Side-chain substitutions in a minibinder against an EthD family reductase

The target was a bacterial reductase of the EthD family. Its binding site combined a hydrophobic patch, formed by strands and helices, with a neighbouring loop and a scattering of charged side chains.

Target sequence: MYKVIFMLKFRKDITPDYARKEWLGSHGALALTIPGLRRYVQNHWMAPAEGHEQVYDGSLELFFDSEEAFKTSFASPEGTAMLKDDLRLFDRSMTPAYVGGVVEEHVMLEGNIHAGTKEVYV

Starting minibinder, 85 residues: MNSQQVADFLDKFIEENKDKMSQSLINDIRKFAEEILSSKNTPEDLVKKFLVFYHKMGLKYADSPDFKMLVTLEAEFIVFVGRNQ

Co-folded model of the target and the binder:
């Protein structure tokens, strides 16, 4: 398994609410079209307690079968479209890091889907 | 990972793909390679400088056929960084 992780910063000239809505919406829809994508996780880092600075706005995790699958996916027409849409939402010059590598993933606890949200009570 | 290794990666990328890129993009990549060789850089500096370069080039080439080659370059750079850590 090949994993890529990005630390992300929104453009300063758009609101965070707009950026998060678009990231989850039309941008996420583009990302789901790229070939060979096995798992896709958006981490929306909500504002910290009042008076604290937020360094990043989120992180992104992408999973592929191999390094070659990742390279092929990004170079595809769908990958190109997804990465072009980054220009609409993210300032990649303010993105502090990314990491890619072959991983062995150990899920030590499979949590339930409502563990991070209070709106899902049912 | 050091400045010379990143510059060699960029030169190799150009040599392997120059028939798929405009001379303008080739010149921009060569200029970036020269810039990183002109100072000492930590591995973290090199990643940050590449991201600044990639973002600037993304804006410059957004409506160009060259954009595909920028995306390809980023994917290759991610792999390169992972292999050299």
């Amino acid at each position: 398994m090949y994993k890529v992780i990005f630390m992300l910063k929104f453009r300063k000239d758009i609101t965070p609410d707009y950026a998060r809505k678009e990231w989850l919406g039309s941008h996420g829809a583009l990302a789901l079209t790229i070939p060979g994508l096995r798992r896709y996780v958006q981490n929306h880092w909500m504002a910290p307690a009042e008076g604290h600075e937020q360094v990043y706005d989120g992180s992104l995790e992408l999973f592929f079968d191999s390094e070659e699958a990742f390279k092929t996916s990004f170079a595809s027409p769908e990958g190109t479209a997804m990465l072009k849409d980054d220009l609409r939402l993210f300032d990649r010059s303010m993105t502090p890091a990314y990491v890619g590598g072959v991983v062995e993933e150990h899920v030590m606890l499979e949590g339930n889907i409502h563990a991070g949200t209070k709106e899902v009570y049912v | 990972m050091n400045s010379q290794q990143v510059a060699d990666f960029l030169d190799k990328f150009i040599e392997e793909n120059k028939d798929k890129m405009s001379q303008s993009l080739i010149n921009d990549i060569r200029k970036f390679a020269e810039e990183i060789l002109s100072s000492k850089n930590t591995p973290e500096d090199l990643v940050k400088k590449f991201l600044v370069f990639y973002h600037k080039m993304g804006l410059k080439y957004a409506d160009s056929p060259d954009f595909k080659m920028l995306v390809t370059l980023e994917a290759e750079f991610i792999v390169f960084v992972g292999r050299n850590q």

In the starting model, binder helix 3 lay along the target loop around R92 and S93, while helix 4 covered the patch around target F70, F74 and L83. All structures and binding effects described here were predicted by computation, and none was measured in a laboratory. Each variant was made from the best design so far and compared with it, and its substitutions, always in the binder, were kept only if it scored higher.

1. With F67->Y/K68->A/Q85->N, predicted binding was reduced. Binder Y67 kept the phenylalanine's contacts with target T80, L83 and K84, reached L87 and hydrogen-bonded to the L83 backbone. The other two positions had little contact before or after. Elsewhere some packing was gained, but binder L51, V52 and L59 lost contact with target Y98, S93 and L87, respectively. These losses along helix 3 may have outweighed the new hydrogen bond.

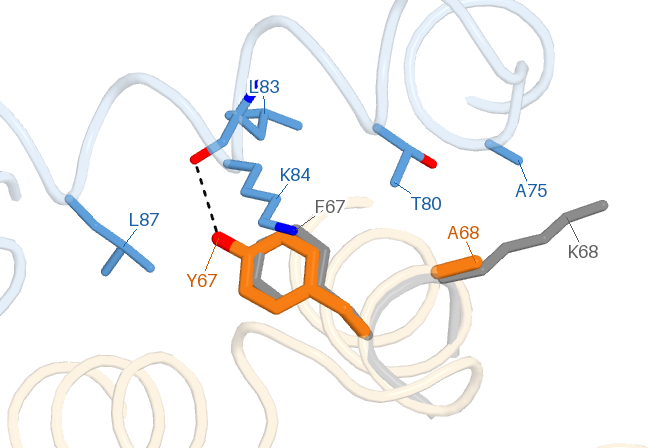
F67->Y/K68->A near target T80, L83, K84 and L87, with old side chains in gray, new ones in orange and target residues in blue. Only one of the repeated predictions is pictured each time, with dashes for its possible hydrogen bonds; a bond that most other predictions lack is treated as absent in the text.

2. V52->K/E74->L/A75->E was predicted to be strongly deleterious. The binder could no longer be placed reliably, so only the old contacts offered clues. Binder V52 had touched target S93, and binder E74 had formed a salt bridge with target R92, which leucine cannot make. Binder A75 had sat against target F70, K71 and F74, a largely aromatic setting where burying a carboxylate would probably be costly.

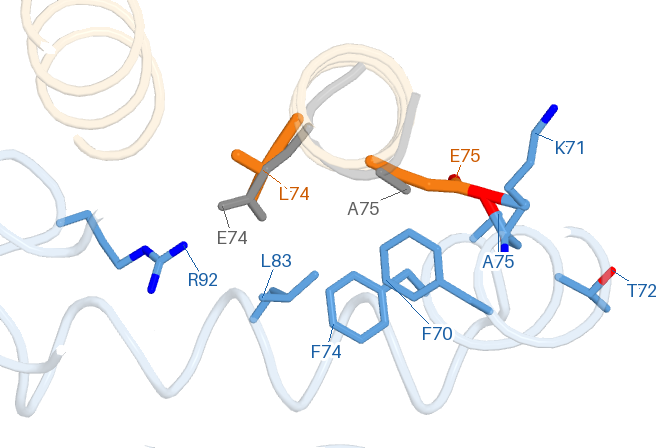
A75->E/E74->L beside target F70, K71, F74 and R92.

3. The variant Y54->H/D63->E/I78->K scored far below the starting design, and its binding mode was uncertain. Binder I78 had nestled among target V4, F6, F70 and Y98, where a lysine would have to shed water without an acidic partner. That seemed the likeliest cause, although the variant also altered binder D63, which had paired with target K84, and the more peripheral binder Y54.

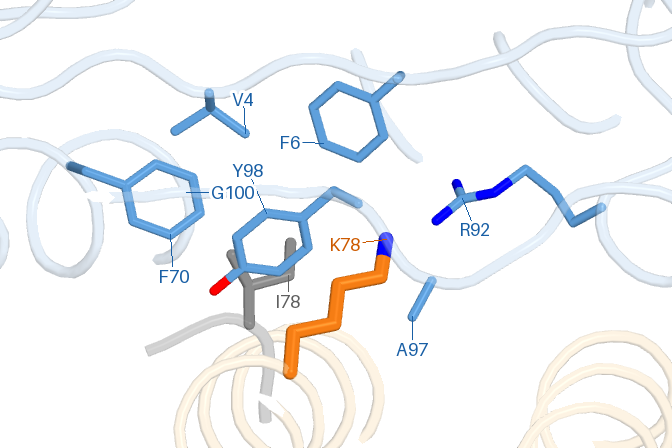
I78->K among target V4, F6, F70 and Y98.

4. The predicted effect of H55->R/E74->G/I78->V was strongly negative. No dependable model of the complex emerged. Binder H55 had rested against target D91, R92 and S93 and hydrogen-bonded to the R92 backbone. Arginine would put positive charge near target R92 just as glycine removed that residue's acidic partner. Glycine also tends to destabilize helices, and valine offered less side chain to the hydrophobic patch.

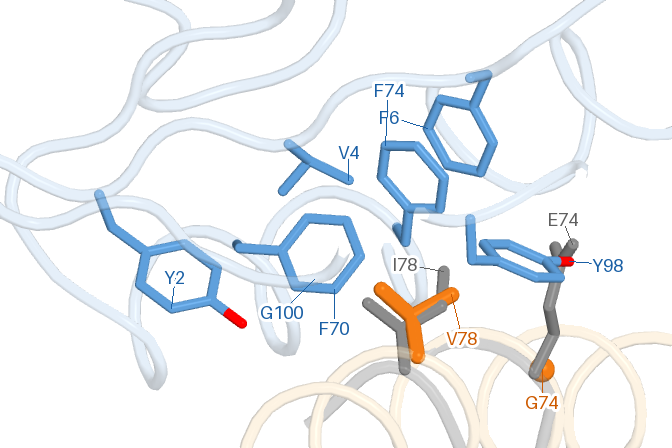
I78->V/E74->G with target V4, F6, F70, F74 and Y98.

5. With M57->K/G58->A/R83->K, predicted binding was improved. Binder A58 packed against target L87, which glycine had only grazed, and binder Y54 gained contact with target R92. Binder K83 preserved the salt bridge to target E67, while position 57 made no lasting target contact in either form. Alanine's added methyl group and preference for helices offered a plausible explanation, though it was not tested alone. All three substitutions were carried forward.

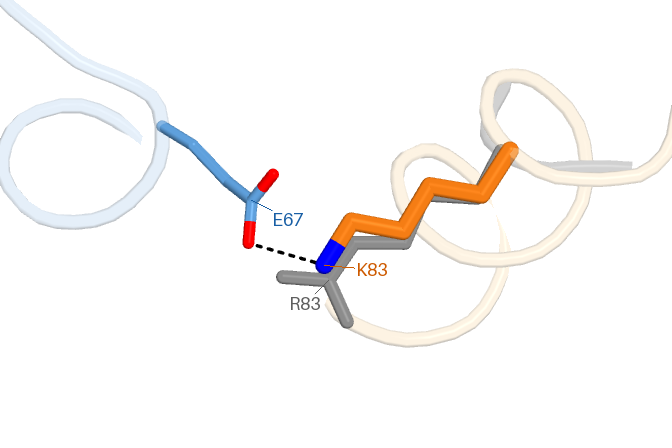
R83->K opposite target E67.

6. A62->V/E76->D/G82->A was predicted to be beneficial. Binder V62 retained its backbone hydrogen bond to target K84 and added packing against K84 and L87. Binder A82 met target V99, and binder D76 maintained the salt bridge to target K71. Binder I78 also gained target A97, although binder L51 and F77 left target Y98 and binder D63 lost its pairing with target K84. The small nonpolar additions may have more than compensated, and this variant became the best design so far.

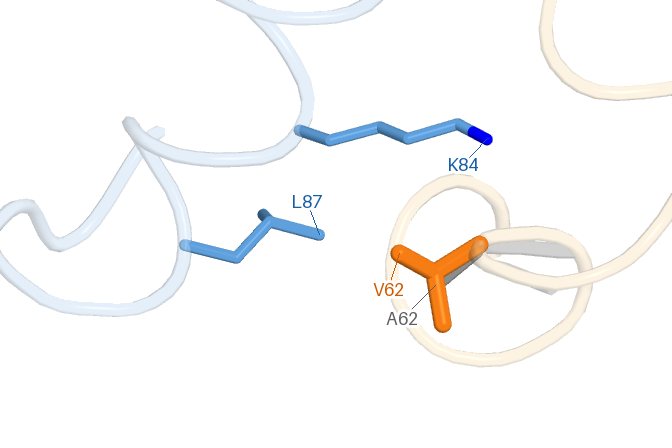
A62->V next to target K84 and L87.

7. L51->N/A75->S/I78->T scored below the best design so far. Of target S93, T95 and P96, binder position 51 kept only S93, and binder S75 held target F70 but lost K71 and F74. Binder T78 exchanged target F6, F70 and A97 for packing and a hydrogen bond with Y98. Together, the polar replacements appeared to cover this largely nonpolar surface less well.

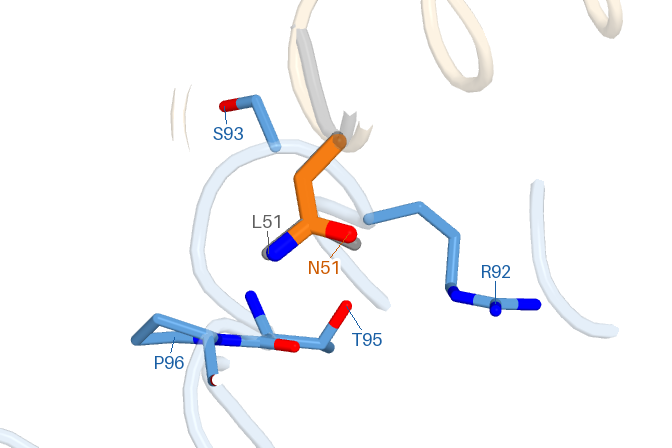
L51->N alongside target S93, T95 and P96.

8. For F67->S/V71->P/K83->A, the predicted effect was large and negative. Binder S67 merely brushed target T80 and L83, where the aromatic ring had packed, and binder A83 gave up the salt bridge to target E67. Binder P71 still contacted target F74 and L83, but proline lacks the backbone amide hydrogen used in helical bonding and may have strained helix 4.

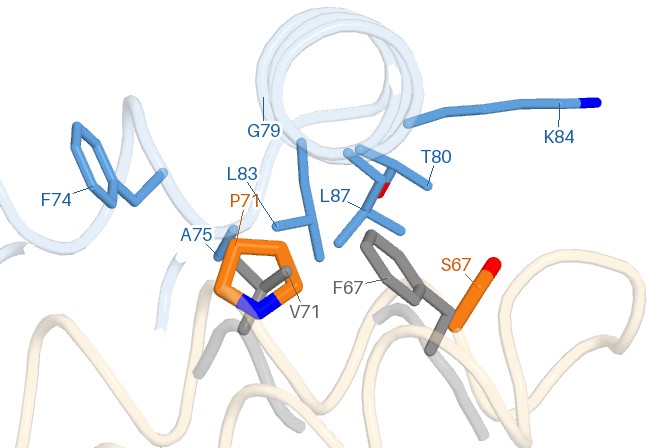
V71->P/F67->S facing target F74, T80, L83 and K84.

9. L51->Q/F67->Y/A75->I greatly reduced predicted binding. Binder Q51 hydrogen-bonded to the backbone of target S93 but lost T95, and binder Y67 bonded to the backbone of target L83 and K84. Binder I75 kept its neighbours and reached the target's own A75. Binder D63 regained its salt bridge, while binder V62 lost its hydrogen bond and binder V71 lost target F74. These trades did not readily explain so large a drop, but crowding by isoleucine was a possibility.

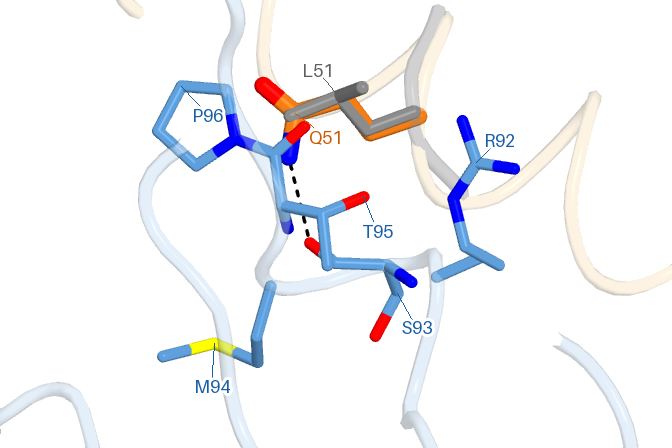
L51->Q by the target loop from R92 to P96.

10. The combination H55->F/V71->L/D76->Y scored far below the best design so far. Binder F55 still lay against the target loop and added L87, but lacked histidine's hydrogen bond to the R92 backbone. Binder L71 traded target F74 for T80, and binder Y76 touched target K71 without a salt bridge. Gains elsewhere, including the pairing of binder D63 with target K84, apparently could not replace the lost interactions.

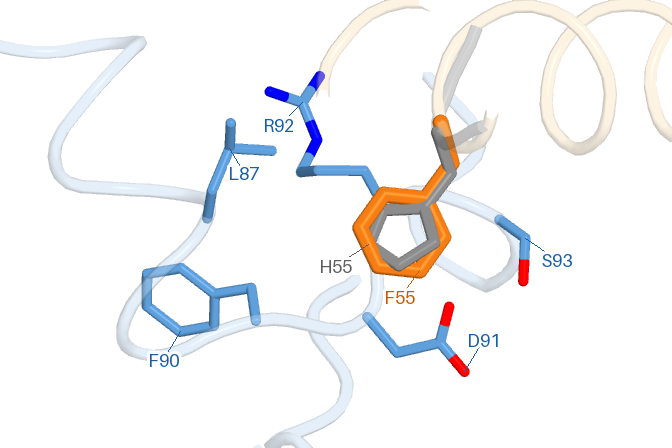
H55->F with target L87, D91, R92 and S93.

11. V52->F/V62->F/A82->I had a negative predicted effect. Binder F52 remained at the fringe of target S93, binder F62 made the same contacts with target K84 and L87 as valine, and binder I82 met target G100 instead of V99. The contacts gave no clear cause, beyond showing that the extra bulk had not extended the interface.

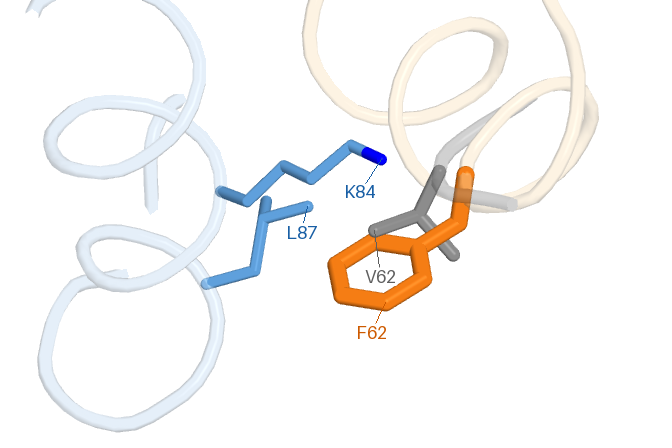
V62->F beside target K84 and L87.

12. With F67->V/I78->L/V79->D, predicted binding was sharply reduced, and the binder's position was unresolved. Binder V79 had contacted target E67, F70 and K71, so aspartate would bring a negative charge close to both a carboxylate and an aromatic ring. Shrinking binder F67 and changing the branching of binder I78 may also have loosened the hydrophobic fit.

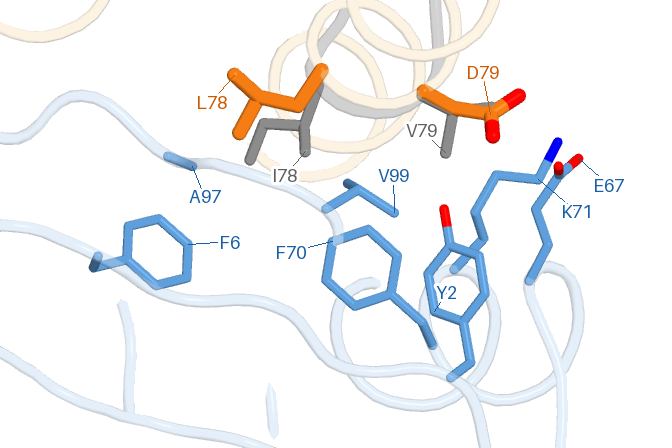
I78->L/V79->D, with the variant laid onto the earlier design's pose, near target F6, E67, F70, K71 and A97.

13. V52->H/A75->M/I78->V was predicted to be deleterious. Binder position 52 stayed marginal, binder M75 retained target F70 and F74 but lost K71, and binder V78 retained target F70 and A97 but lost F6. Both helix 4 replacements were hydrophobic, which suggested that length and shape mattered as well as polarity.

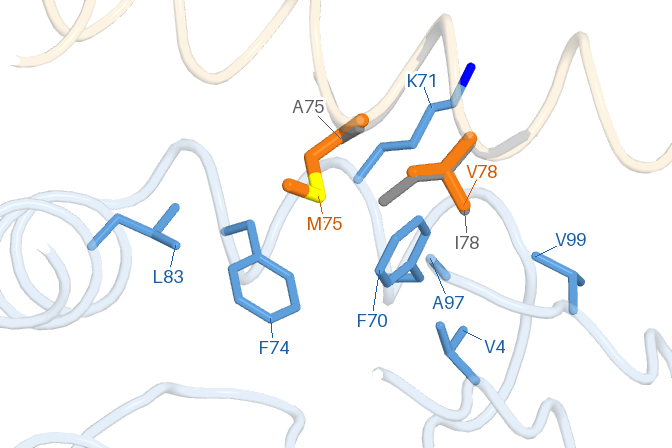
I78->V/A75->M near target F70, K71, F74 and A97.

14. The predicted effect of L51->F/L59->F/A75->L was strongly negative. Binder F51 lost target T95, and binder F59 simply kept target L87. Binder L75 extended to target A75, while neighbouring binder V71 shifted from target F74 to T80. Isoleucine at binder position 75 had been accompanied by the same loss of F74, hinting that a bulky, branched residue there disturbed the seating of helix 4.

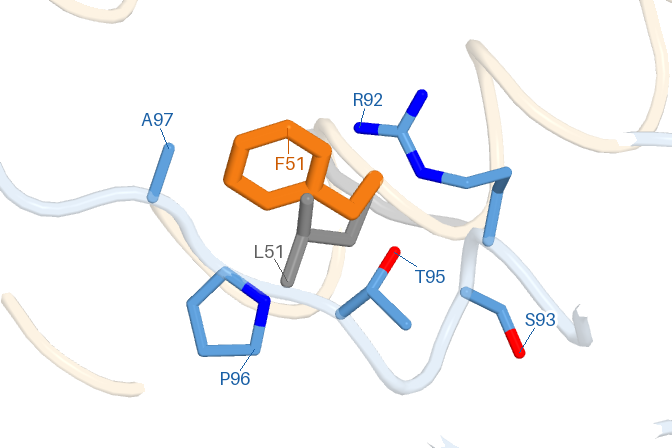
L51->F close to target S93, T95 and P96.

15. H55->W/F67->M/A75->R scored far below the best design so far. With no trustworthy arrangement of the two chains, the reasons remained tentative. Tryptophan may not have reproduced the hydrogen bond from binder H55 to target R92, methionine removed the ring beside target L83, and arginine introduced both bulk and charge near target F70, K71 and F74.

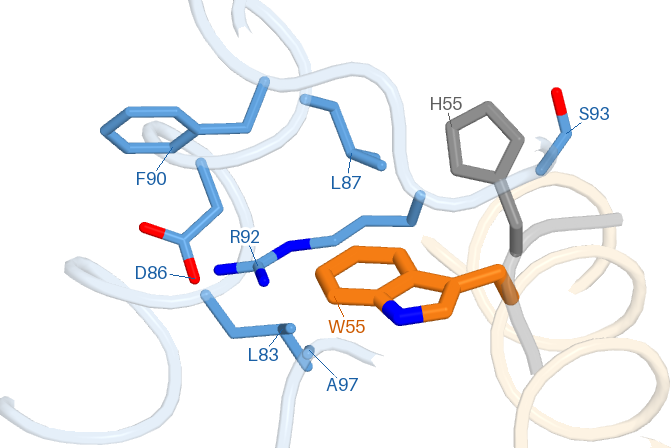
H55->W amid target L87, F90, R92 and S93.

16. For A58->N/E74->T/A75->L, predicted binding was much reduced, and the complex could not be modelled with confidence. Asparagine replaced the binder methyl group facing target L87 with a polar side chain, and threonine could not sustain the salt bridge to target R92. Leucine again risked crowding target F70 and F74.

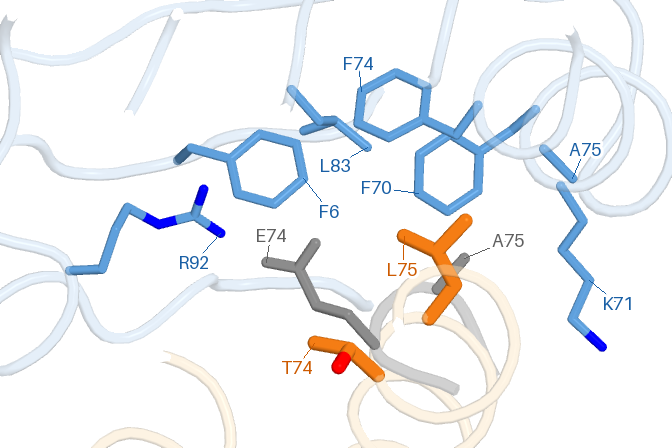
A75->L/E74->T opposite target F70, K71, F74 and R92.

17. V52->P/V71->L/E74->K was predicted to be highly deleterious. The binder had no well-defined placement. Reversing the charge at binder position 74 probably turned attraction to target R92 into repulsion. Proline may also have disrupted helix 3, and leucine changed the side chain that had fitted against target F74 and L83.

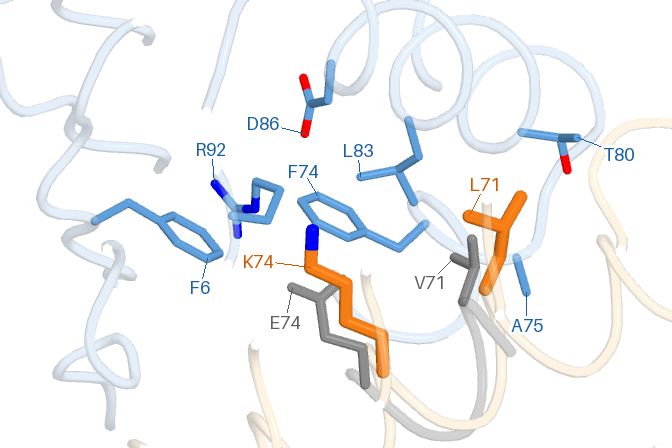
E74->K/V71->L near target F74, L83 and R92.

The best design overall was variant 6, carrying M57->K/G58->A/A62->V/E76->D/G82->A/R83->K. Its predicted binding was improved over the start, and its interface was modelled with confidence.

Final sequence: MNSQQVADFLDKFIEENKDKMSQSLINDIRKFAEEILSSKNTPEDLVKKFLVFYHKKALKYVDSPDFKMLVTLEADFIVFVAKNQ

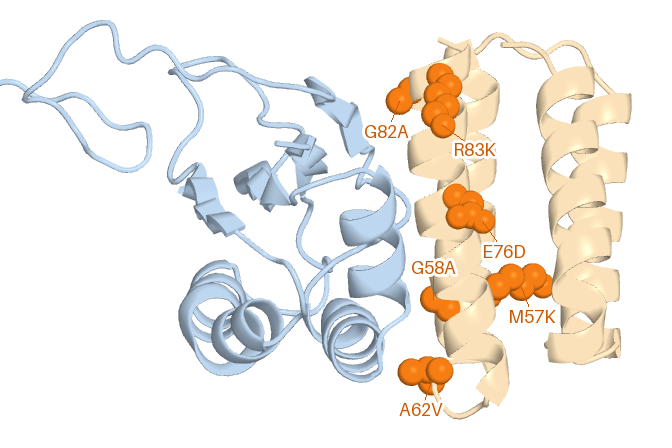
The final complex, with the target in pale blue, the binder in pale orange and side chains that differ from the start as orange spheres.

Because substitutions always came in groups, the preferences of single positions remained inferences. On binder helix 4, the predictions favored a closely fitted nonpolar face: phenylalanine at 67 against target T80, L83 and K84, valines at 71 and 79, a small alanine at 75 against target F70 and F74, and isoleucine at 78 reaching target F6. At the target loop, they favored binder L51 against T95 and P96, binder H55 bonded to the R92 backbone, and binder E74 paired with the R92 side chain. Every variant lacking that glutamate lost a reliable binding mode.

Around this core, the predictions favored an acid at binder position 76 for target K71, a base at 83 for target E67, and modest nonpolar groups, with binder A58 and V62 against target L87 and binder A82 against target V99. They disfavored variants that put polar or charged residues at binder positions 75, 78 or 79, enlarged position 75, placed proline in the contacting helices, or added bulk at the edges without new packing.